The target is a DUF1493 family protein from Capnocytophaga: MREELQQLIEKFVGKEAFSSQTALNKELHIEGDDAEDLLVAFSEAFEVDISDFPFDDYFYSESKVPYLWFIKFLGLGKEKKPFYIYQLETAIKIKRLL

The starting antibody Fv, with its heavy chain (HC) and light chain (LC) each numbered sequentially: VH: QVQLVQSGAEVKKPGASVKVSCKASGYNVLLSKINWVRQAPGQGLEWMGWIRISSGRTDYAQKVQGRVTMTADTSTSTAYMDLRSLRSDDTAVYYCARIGLYIPTPDSEVWGQGTTVTVSS VL: DIVMTQTPLSLSVTPGQPASISCKSSQSLLNSNGYIQLYWYLQKPGQPPQLLIYEASNRASGVPDRFSGSGSGTDFTLKISRVEAEDVGIYYCMQSLQTPYTFGQGTKVEIK

Predicted structure:
């Protein structure tokens, strides 16, 4: 993993251990505004086009973050795909996040 | 590179409304928060609120809450700020801006050119 | 609301001399991940503000090294080691820890 990418992610998760195989949403619990802010910061730091990224397939909106426990308890939430850090690494190489 | 281009100057009477546009261009504009900041003549900067274009989520400063509505058009990547019940102390330059970034760059910390709104009888 | 207080509000400096601007916040600007949400801006006459410093001490790209920021908690300082004619304008600190985002009152820097 690039040092610059590690430093960016650390701004959102602190000193938690992670690797390219770590899921930002499923394992580091990045959701809502934090996820949006991370992706914007990523796009700008690495000059990656994120305009077509299917955000809702991976991340819950901020309005749902306080209720995620309850939504999941009732079985009402969409199942979200895991978003792995290696997807960011790939996006750096191709200049686009899909 | 992100750019923010605002609509032109406005002259209004007290009690009217004004709607300022801010067209964004760049890779990350839909997920971006577009902030609105105003500056009265000879005065400092006052944050009014932000809108995230993709979701339409907003947060307004208490001083203007109830008189301001921020909206966005995702198809044109344009943010709007509508200020109602104008008073003479709303006379200011209104900026849209991307501020408060975690890792700002020359291309990411962007201010619009400003829109002068004059409220006079 | 987090109140940002700048001192002085006006500063007249002989060219080539240092300048120092203080910004105090009504509460700590350290976020839960250990980063300080404090920014410094310069607004030159007739222009929008431009970023100088982020995270209290990091110079934005392209900003001359005569500008430096320091501080932690609630007390922050912007220093200009040698003021030049192009540094004239109004300097603002801003916090983004929580909404409403708030600015200091501004410090007007002039050459005498």
């Amino acid at each position: 993993m690039r040092e610059e990418l590690q430093q960016l992610i650390e701004k959102f998760v602190g000193k938690e251990a992670f690797s390219s195989q770590t899921a930002l949403n499923k394992e580091l619990h990045i959701e809502g505004d934090d996820a949006e802010d991370l992706l914007v910061a990523f796009s700008e730091a690495f000059e990656v086009d994120i305009s077509d990224f299917p955000f809702d397939d991976y991340f819950y909106s901020e309005s749902k973050v306080p209720y995620l426990w309850f939504i999941k308890f009732l079985g009402l939430g969409k199942e979200k795909k895991p978003f792995y850090i290696y997807q960011l690494e790939t996006a750096i190489k191709i200049k686009r996040l899909l | 590179q992100v750019q923010l281009v605002q609509s032109g100057a406005e002259v209004k009477k007290p009690g009217a409304s004004v709607k300022v546009s801010c067209k964004a261009s760049g890779y990350n504009v839909l997920l971006s928060k577009i902030n609105w900041v105003r500056q009265a003549p000879g005065q400092g900067l006052e944050w009014m609120g932000w809108i995230r274009i993709s979701s339409g989520r907003t947060d307004y400063a208490q001083k203007v809450q109830g008189r301001v509505t921020m909206t966005a058009d995702t198809s044109t990547s344009t943010a709007y700020m509508d200020l109602r019940s104008l008073r003479s102390d709303d006379t200011a330059v209104y900026y849209c801006a991307r501020i408060g970034l975690y890792i700002p760059t020359p291309d990411s910390e962007v201010w619009g050119q400003g829109t002068t709104v004059t409220v006079s009888s | 609301d987090i109140v940002m207080t700048q001192t002085p509000l006006s500063l007249s400096v002989t060219p080539g001399q240092p300048a120092s601007i203080s910004c105090k916040s009504s509460q700590s600007l350290l976020n839960s991940n250990g980063y300080i949400q404090l920014y410094w801006y310069l607004q030159k006459p007739g222009q929008p503000p431009q970023l100088l410093i982020y995270e209290a001490s990091n110079r934005a790209s392209g900003v001359p090294d005569r500008f430096s920021g320091s501080g932690s908690g609630t007390d922050f300082t912007l220093k200009i080691s040698r003021v030049e004619a192009e540094d004239v304008g109004i300097y603002y600190c801003m916090q983004s820890l929580q909404t409403p985002y708030t600015f200091g009152q501004g410090t007007k820097v002039e050459i005498k």

Every structure and effect on binding here is computed, reflecting how a structure prediction model judges the interface rather than any measurement.

## Step 1: HC Leu31 to Pro

In CDR-H1, HC Leu31 to Pro is predicted to weaken binding. Leucine rests against target Leu39, whereas proline meets target Val40 and Ile50, and HC Asn28 gains hydrogen bonds to the target backbone. Proline's short reach and constrained backbone may outweigh those gains. The starting design remains the parent sequence, on which the next substitution is made.

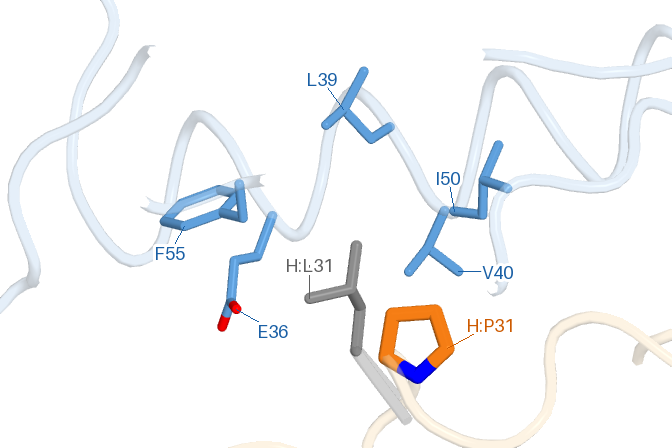
HC Leu31 to Pro, with the old side chain gray, the new one orange, and target Glu36, Leu39, Val40, Ile50 and Phe55 blue. These views use one predicted model apiece and draw its polar contacts as dashes; the discussion ignores those that don't recur across predictions.

## Step 2: HC Leu31 to Ile

HC Leu31 to Ile gives a poorer predicted binder and is dropped. The model cannot place this variant reliably, so the fate of the contact with target Leu39 is unknown. Isoleucine branches closer to the backbone than leucine, suggesting that shape matters as well as hydrophobicity.

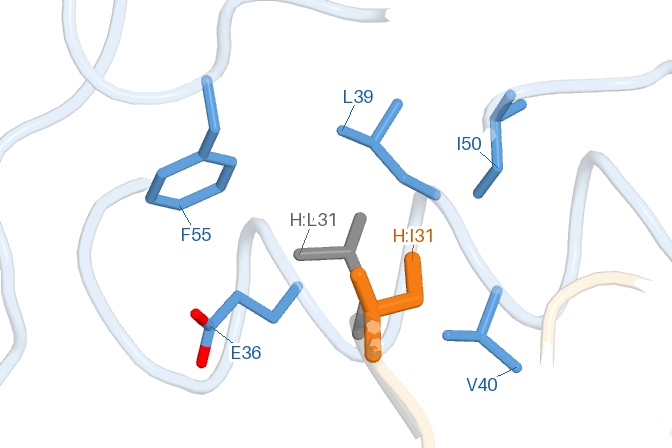
HC Leu31 to Ile, near target Leu39, Val40, Ile50 and Phe55.

## Step 3: HC Asp107 to Gly and Glu109 to Gln

Together, HC Asp107 to Gly and HC Glu109 to Gln in CDR-H3 are predicted to strengthen binding. Neither original residue contacts the target consistently; afterward, the glycine grazes target Glu44 and the glutamine remains unengaged. Elsewhere, HC Tyr27 gains a backbone hydrogen bond with target Ile50, and HC Arg52 and Arg98 pack against target Asp33 and Glu44, respectively.

Removing negative charge plausibly eases repulsion from this acidic surface, although neither substitution can be credited alone. Both enter the parent sequence.

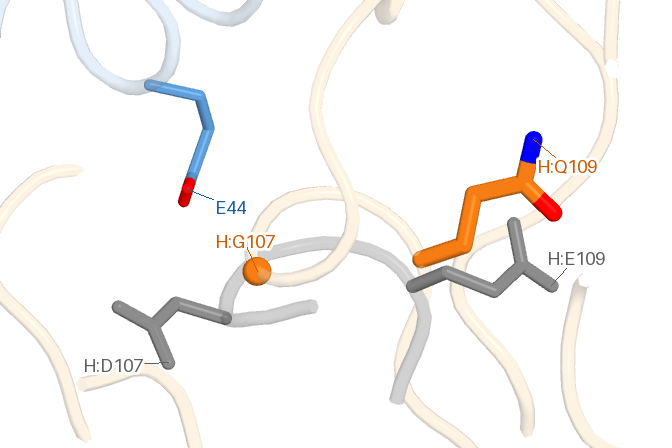
HC Asp107 to Gly and HC Glu109 to Gln, with target Glu44.

## Step 4: LC Asn33 to Tyr

In CDR-L1, LC Asn33 to Tyr is predicted to be strongly deleterious. Asparagine hydrogen-bonds to the backbone of target Lys11 and Phe12 and lies against Gly14. Tyrosine spreads over target Lys11, Phe12 and Val13 but keeps only the bond to Phe12, and HC Arg98 and Tyr102 lose packing contacts. A compact amide probably fits this stretch of backbone better than a bulky ring, and asparagine stays.

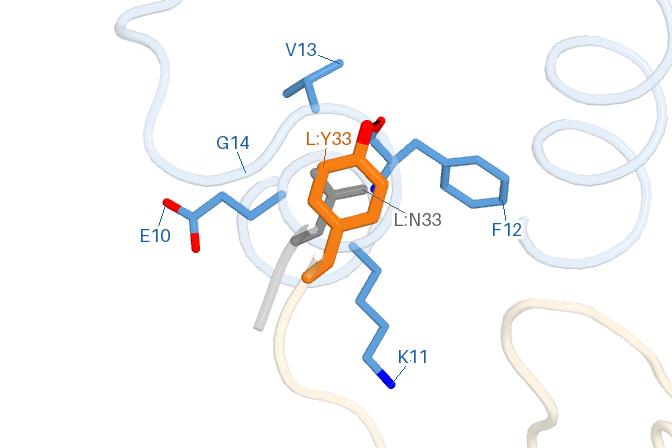
LC Asn33 to Tyr, beside target Glu10 through Gly14.

## Step 5: HC Ile103 to Val

HC Ile103 to Val, in CDR-H3, is superior by the score and is carried forward. Neither side chain holds a persistent target contact in this comparison. HC Leu101 gains packing against target Asp37, while HC Lys33 loses its salt bridge to that residue. The smaller side chain may let the loop settle differently, but the contacts offer no clear explanation.

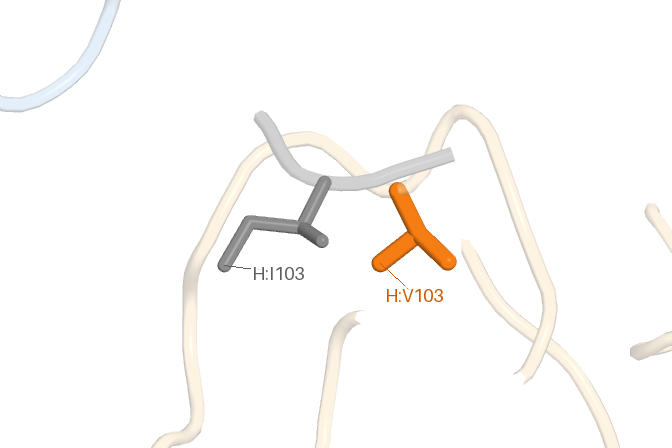
HC Ile103 to Val, with no target residue near enough to draw.

## Step 6: HC Tyr27 to Asp and Arg52 to Ser

Combining HC Tyr27 to Asp in CDR-H1 with HC Arg52 to Ser in CDR-H2 gives a far poorer predicted binder. The aspartate retains tyrosine's backbone hydrogen bonds, but loses packing on target Glu47 and Val48 and puts negative charge beside target Asp49. The serine gives up arginine's salt bridges to target Asp33, Glu36 and Asp37. Either change could be costly, and this step cannot separate them. Neither is kept.

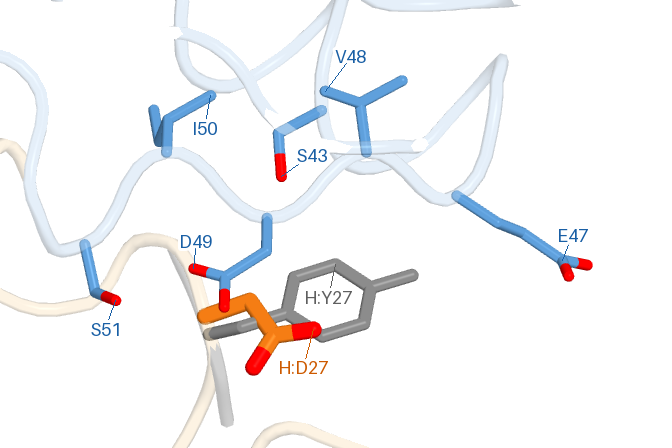
HC Tyr27 to Asp, with target Ser43 and Glu47 through Ser51.

## Step 7: HC Leu31 to Lys

HC Leu31 to Lys is predicted to weaken binding greatly. In the parent sequence, leucine now packs against target Leu39 and Phe55; lysine only skims target Glu36, Val40 and Phe55. HC Tyr27 also loses its backbone bonds to target Ile50 and Ser51, though other polar contacts appear. Even on an acidic target, a positive charge seems ill suited to a hydrophobic patch. Leucine is retained.

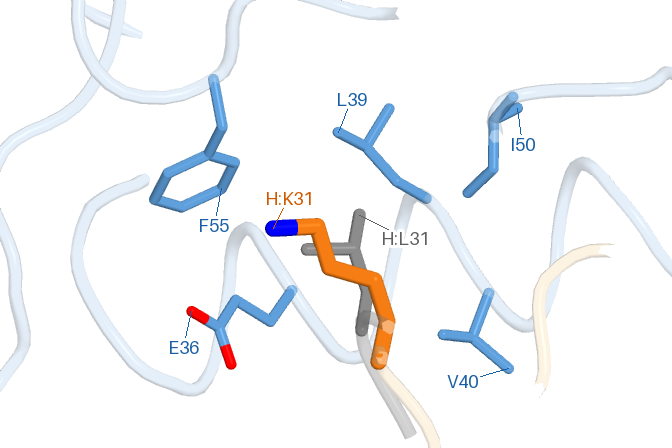
HC Leu31 to Lys, among target Glu36, Leu39, Val40 and Phe55.

## Step 8: HC Leu30 to Glu

The CDR-H1 substitution HC Leu30 to Glu is inferior by the score and is discarded. Leucine only brushes target Ser51, and glutamate finds no lasting partner. Contacts elsewhere are both gained and lost, leaving the cause uncertain. Added negative charge near an acidic surface is one possibility.

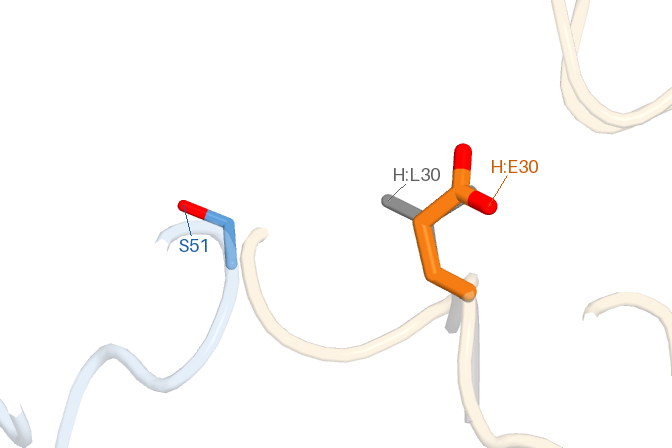
HC Leu30 to Glu, with target Ser51.

## Step 9: HC Arg98 to Ser

At the base of CDR-H3, HC Arg98 to Ser is predicted to be highly deleterious. Arginine packs against target Glu44 and forms a salt bridge with it. The variant has no dependable modelled pose, but a short, neutral serine is unlikely to replace that interaction. The parent sequence is unchanged.

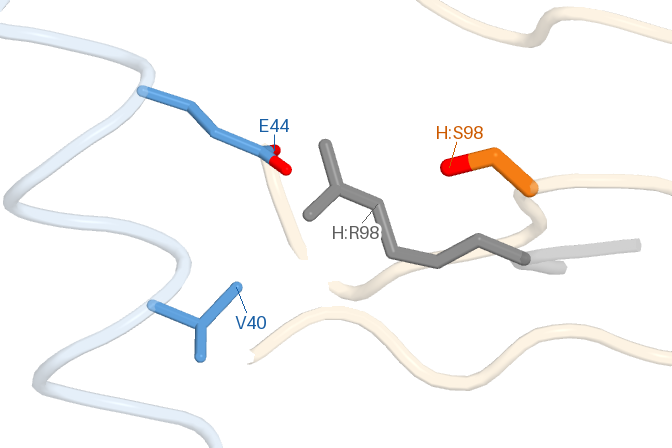
HC Arg98 to Ser, with target Val40 and Glu44.

## Step 10: HC Ser54 to Arg

HC Ser54 to Arg, in CDR-H2, yields a better predicted binder. Serine hydrogen-bonds to target Glu36, whereas arginine lies against target Phe55 and forms a salt bridge with target Asp56. Its long side chain and charged tip appear to suit these aromatic and acidic neighbours, despite some lost packing by HC Asn28 and Arg52. Arginine joins the parent sequence.

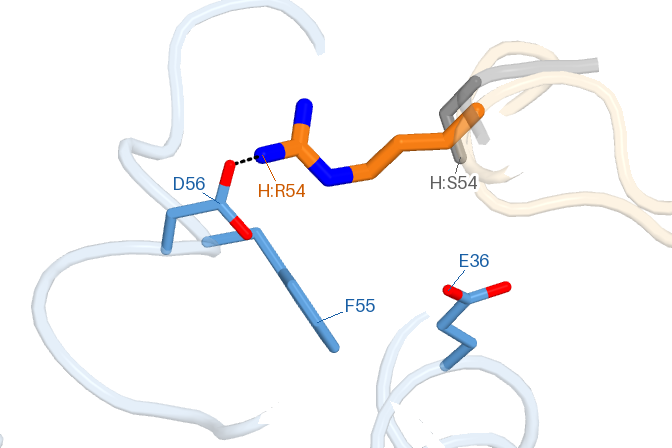
HC Ser54 to Arg, near target Glu36, Phe55 and Asp56.

## Step 11: HC Asn28 to Met and Leu31 to Tyr

The CDR-H1 pair HC Asn28 to Met and HC Leu31 to Tyr is far inferior by the score. Methionine preserves packing on target Ser43 and Ile50 but lacks asparagine's hydrogen bonds to target Ser43 and Glu44. Tyrosine reaches the backbone of target Phe53 with a hydrogen bond but gives up leucine's contact with target Leu39. Either loss may contribute, and both substitutions are set aside.

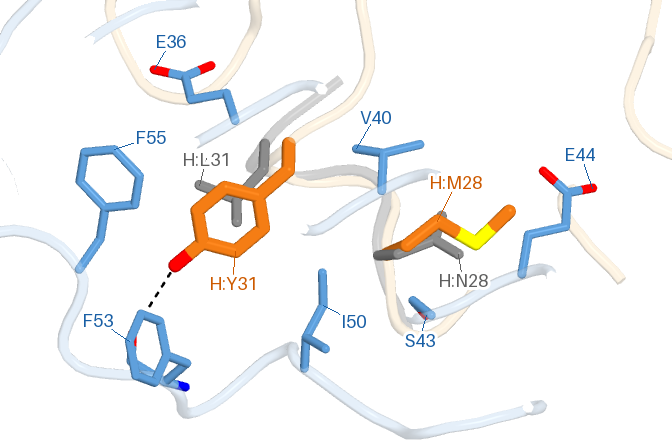
HC Asn28 to Met and HC Leu31 to Tyr, with target Ser43, Glu44, Ile50, Phe53 and Phe55.

## Step 12: HC Arg54 to Gly

HC Arg54 to Gly is predicted to weaken binding sharply, so arginine stays. Without a side chain, the position loses both the packing on target Phe55 and the salt bridge to target Asp56. Arginine now outranks both serine and glycine here, supporting the inference that reaching these residues is valuable.

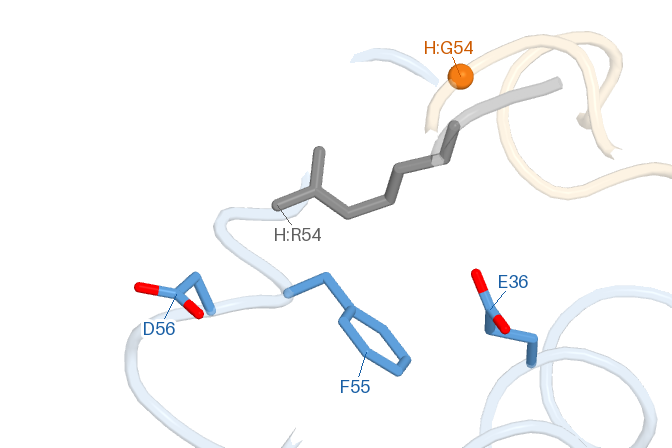
HC Arg54 to Gly, near target Glu36, Phe55 and Asp56.

## Step 13: HC Asn28 to Val

HC Asn28 to Val makes a much poorer predicted binder and is not kept. Valine touches target Val40, Ser43, Glu44 and Ile50, but its side chain cannot reproduce asparagine's hydrogen bonds to Ser43 and Glu44. The backbone bond between HC Tyr27 and target Ile50 also disappears. Wider nonpolar contact seems a poor trade for these polar interactions, a reading that also fits the methionine variant.

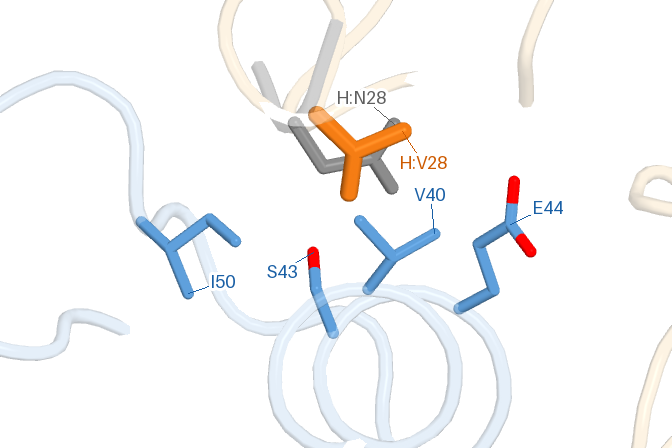
HC Asn28 to Val, among target Val40, Ser43, Glu44 and Ile50.

## Step 14: HC Ser32 to Val and Arg57 to Lys

HC Ser32 to Val in CDR-H1, made with HC Arg57 to Lys in CDR-H2, is predicted to be strongly deleterious. Locally, little seems amiss: valine firms up serine's faint contact with target Val40, and lysine keeps arginine's salt bridge to target Asp33 and packing on target Glu62.

However, HC Tyr27 loses its backbone bonds to target Ile50 and Ser51, and HC Arg52 shifts its packing from target Asp33 to Glu36. The pair may disturb how the loops sit, though neither can be singled out. Both are dropped.

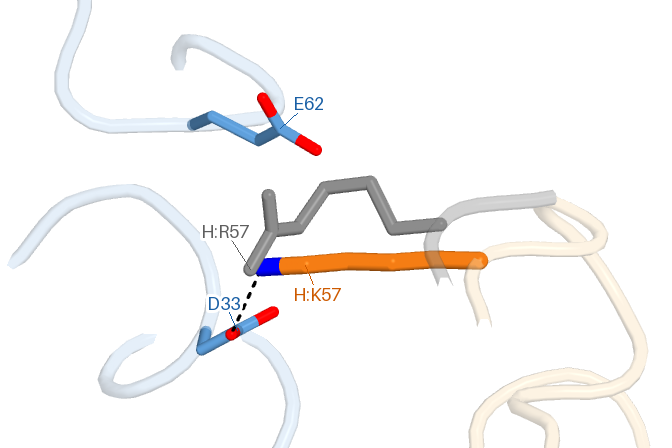
HC Arg57 to Lys, with target Asp33 and Glu62.

## Step 15: HC Tyr27 to Arg

By the score, HC Tyr27 to Arg is inferior. Arginine maintains the backbone bonds and the packing on target Glu47 and Asp49, but forms no salt bridge with either and loses contact with target Val48. An aromatic ring probably covers this loop better than a charged side chain, and tyrosine remains.

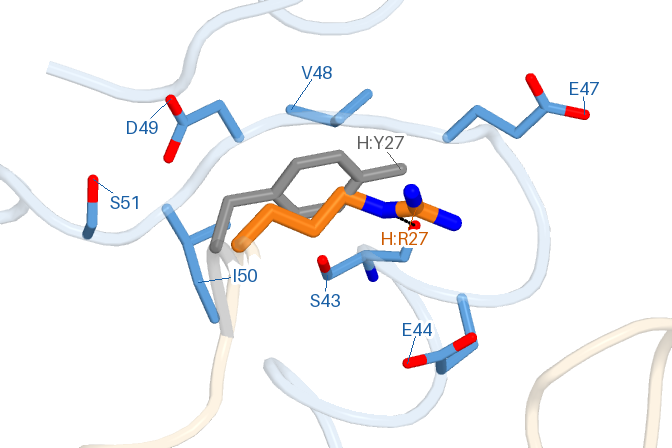
HC Tyr27 to Arg, alongside target Glu47 through Ser51.

## Step 16: HC Arg98 to Gln

HC Arg98 to Gln is predicted to weaken binding severely and is discarded. The salt bridge to target Glu44 gives way to a glancing contact. Glutamine is longer than serine but equally uncharged, so the two results together suggest that this position needs a positive charge within reach of that glutamate.

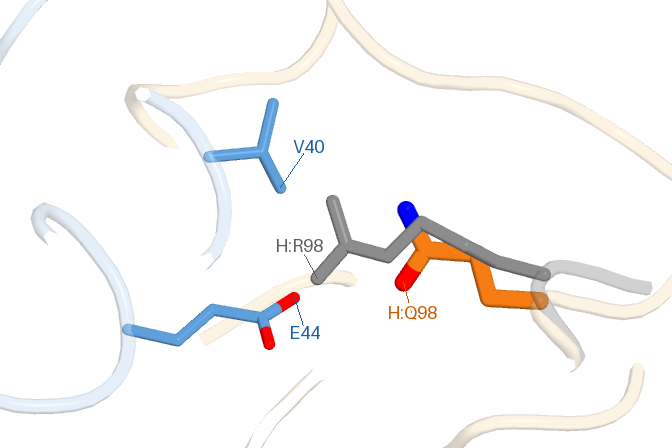
HC Arg98 to Gln, with target Val40 and Glu44.

## Step 17: HC Tyr102 to Asp

In CDR-H3, HC Tyr102 to Asp is predicted to be roughly neutral. Tyrosine's packing on target Lys11 is replaced by a backbone hydrogen bond to the same residue, and HC Leu101 gains contacts with target Val40 and Ala41. These changes may balance, with the nearby lysine perhaps making an acid tolerable. The parent sequence keeps tyrosine.

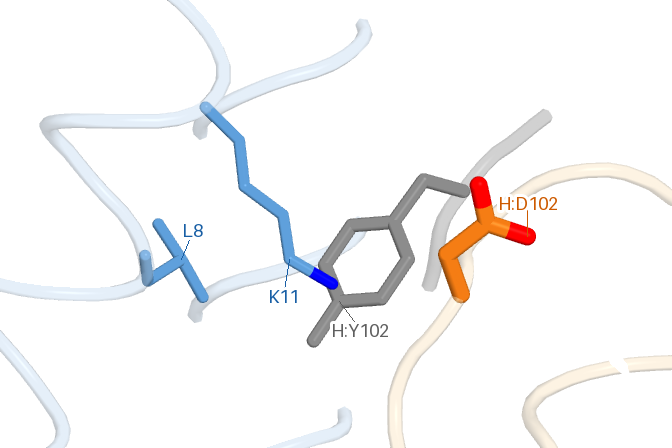
HC Tyr102 to Asp, near target Leu8 and Lys11.

## Step 18: HC Arg52 to Ser

On its own, HC Arg52 to Ser gives a far poorer predicted binder. Arginine forms salt bridges with target Asp33, Glu36 and Asp37, while serine scarcely reaches Glu36. HC Lys33 picks up bridges to target Asp33 and Asp37, apparently without making up the loss. This substitution could therefore account for much of step 6, although the parent sequence differs. Arginine is retained.

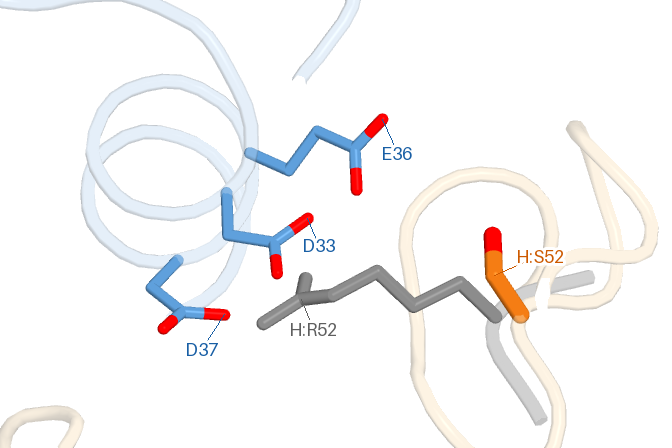
HC Arg52 to Ser, beside target Asp33, Glu36 and Asp37.

## The resulting design and its lessons

The best design overall carries HC Ser54 to Arg, Ile103 to Val, Asp107 to Gly and Glu109 to Gln. It is a far better predicted binder than the start, and its interface is modelled with confidence.

Its sequence: VH: QVQLVQSGAEVKKPGASVKVSCKASGYNVLLSKINWVRQAPGQGLEWMGWIRIRSGRTDYAQKVQGRVTMTADTSTSTAYMDLRSLRSDDTAVYYCARIGLYVPTPGSQVWGQGTTVTVSS VL: DIVMTQTPLSLSVTPGQPASISCKSSQSLLNSNGYIQLYWYLQKPGQPPQLLIYEASNRASGVPDRFSGSGSGTDFTLKISRVEAEDVGIYYCMQSLQTPYTFGQGTKVEIK

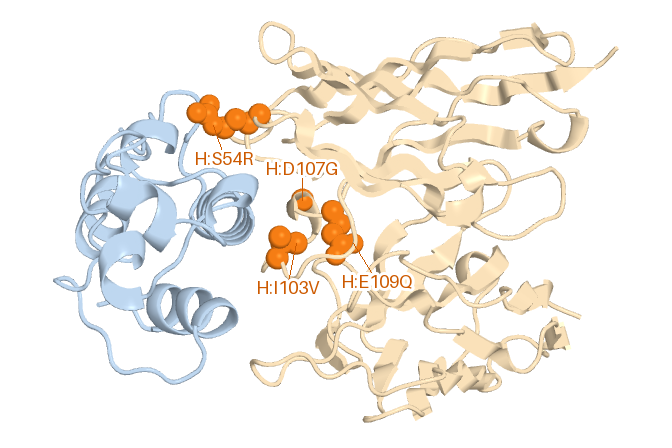
The final complex, with the target pale blue, the binder pale orange, and side chains that differ from the start as orange spheres.

The predictions favor arginines placed to meet the target's acids: HC Arg52 at Asp33, Glu36 and Asp37, HC Arg54 at Asp56, and HC Arg98 at Glu44. HC Arg57 also pairs with target Asp33, although it is never varied alone. In CDR-H3, they favor valine at HC position 103 and the joint removal of the acids at HC positions 107 and 109.

Elsewhere, shape and hydrogen bonding appear to matter more than charge. The predictions prefer HC Leu31 against target Leu39 and Phe55, and HC Tyr27 along the target loop from Glu47 to Ser51. They also prefer small amides, with HC Asn28 bonding to target Ser43 and Glu44, and LC Asn33 to the backbone of target Lys11 and Phe12.

HC position 102, beside target Lys11, tolerates aspartate, but the predictions argue against adding acids to CDR-H1. They also disfavor neutralizing the salt-bridging arginines, placing charge on the hydrophobic patch, and trading the asparagines' hydrogen bonds for extra packing.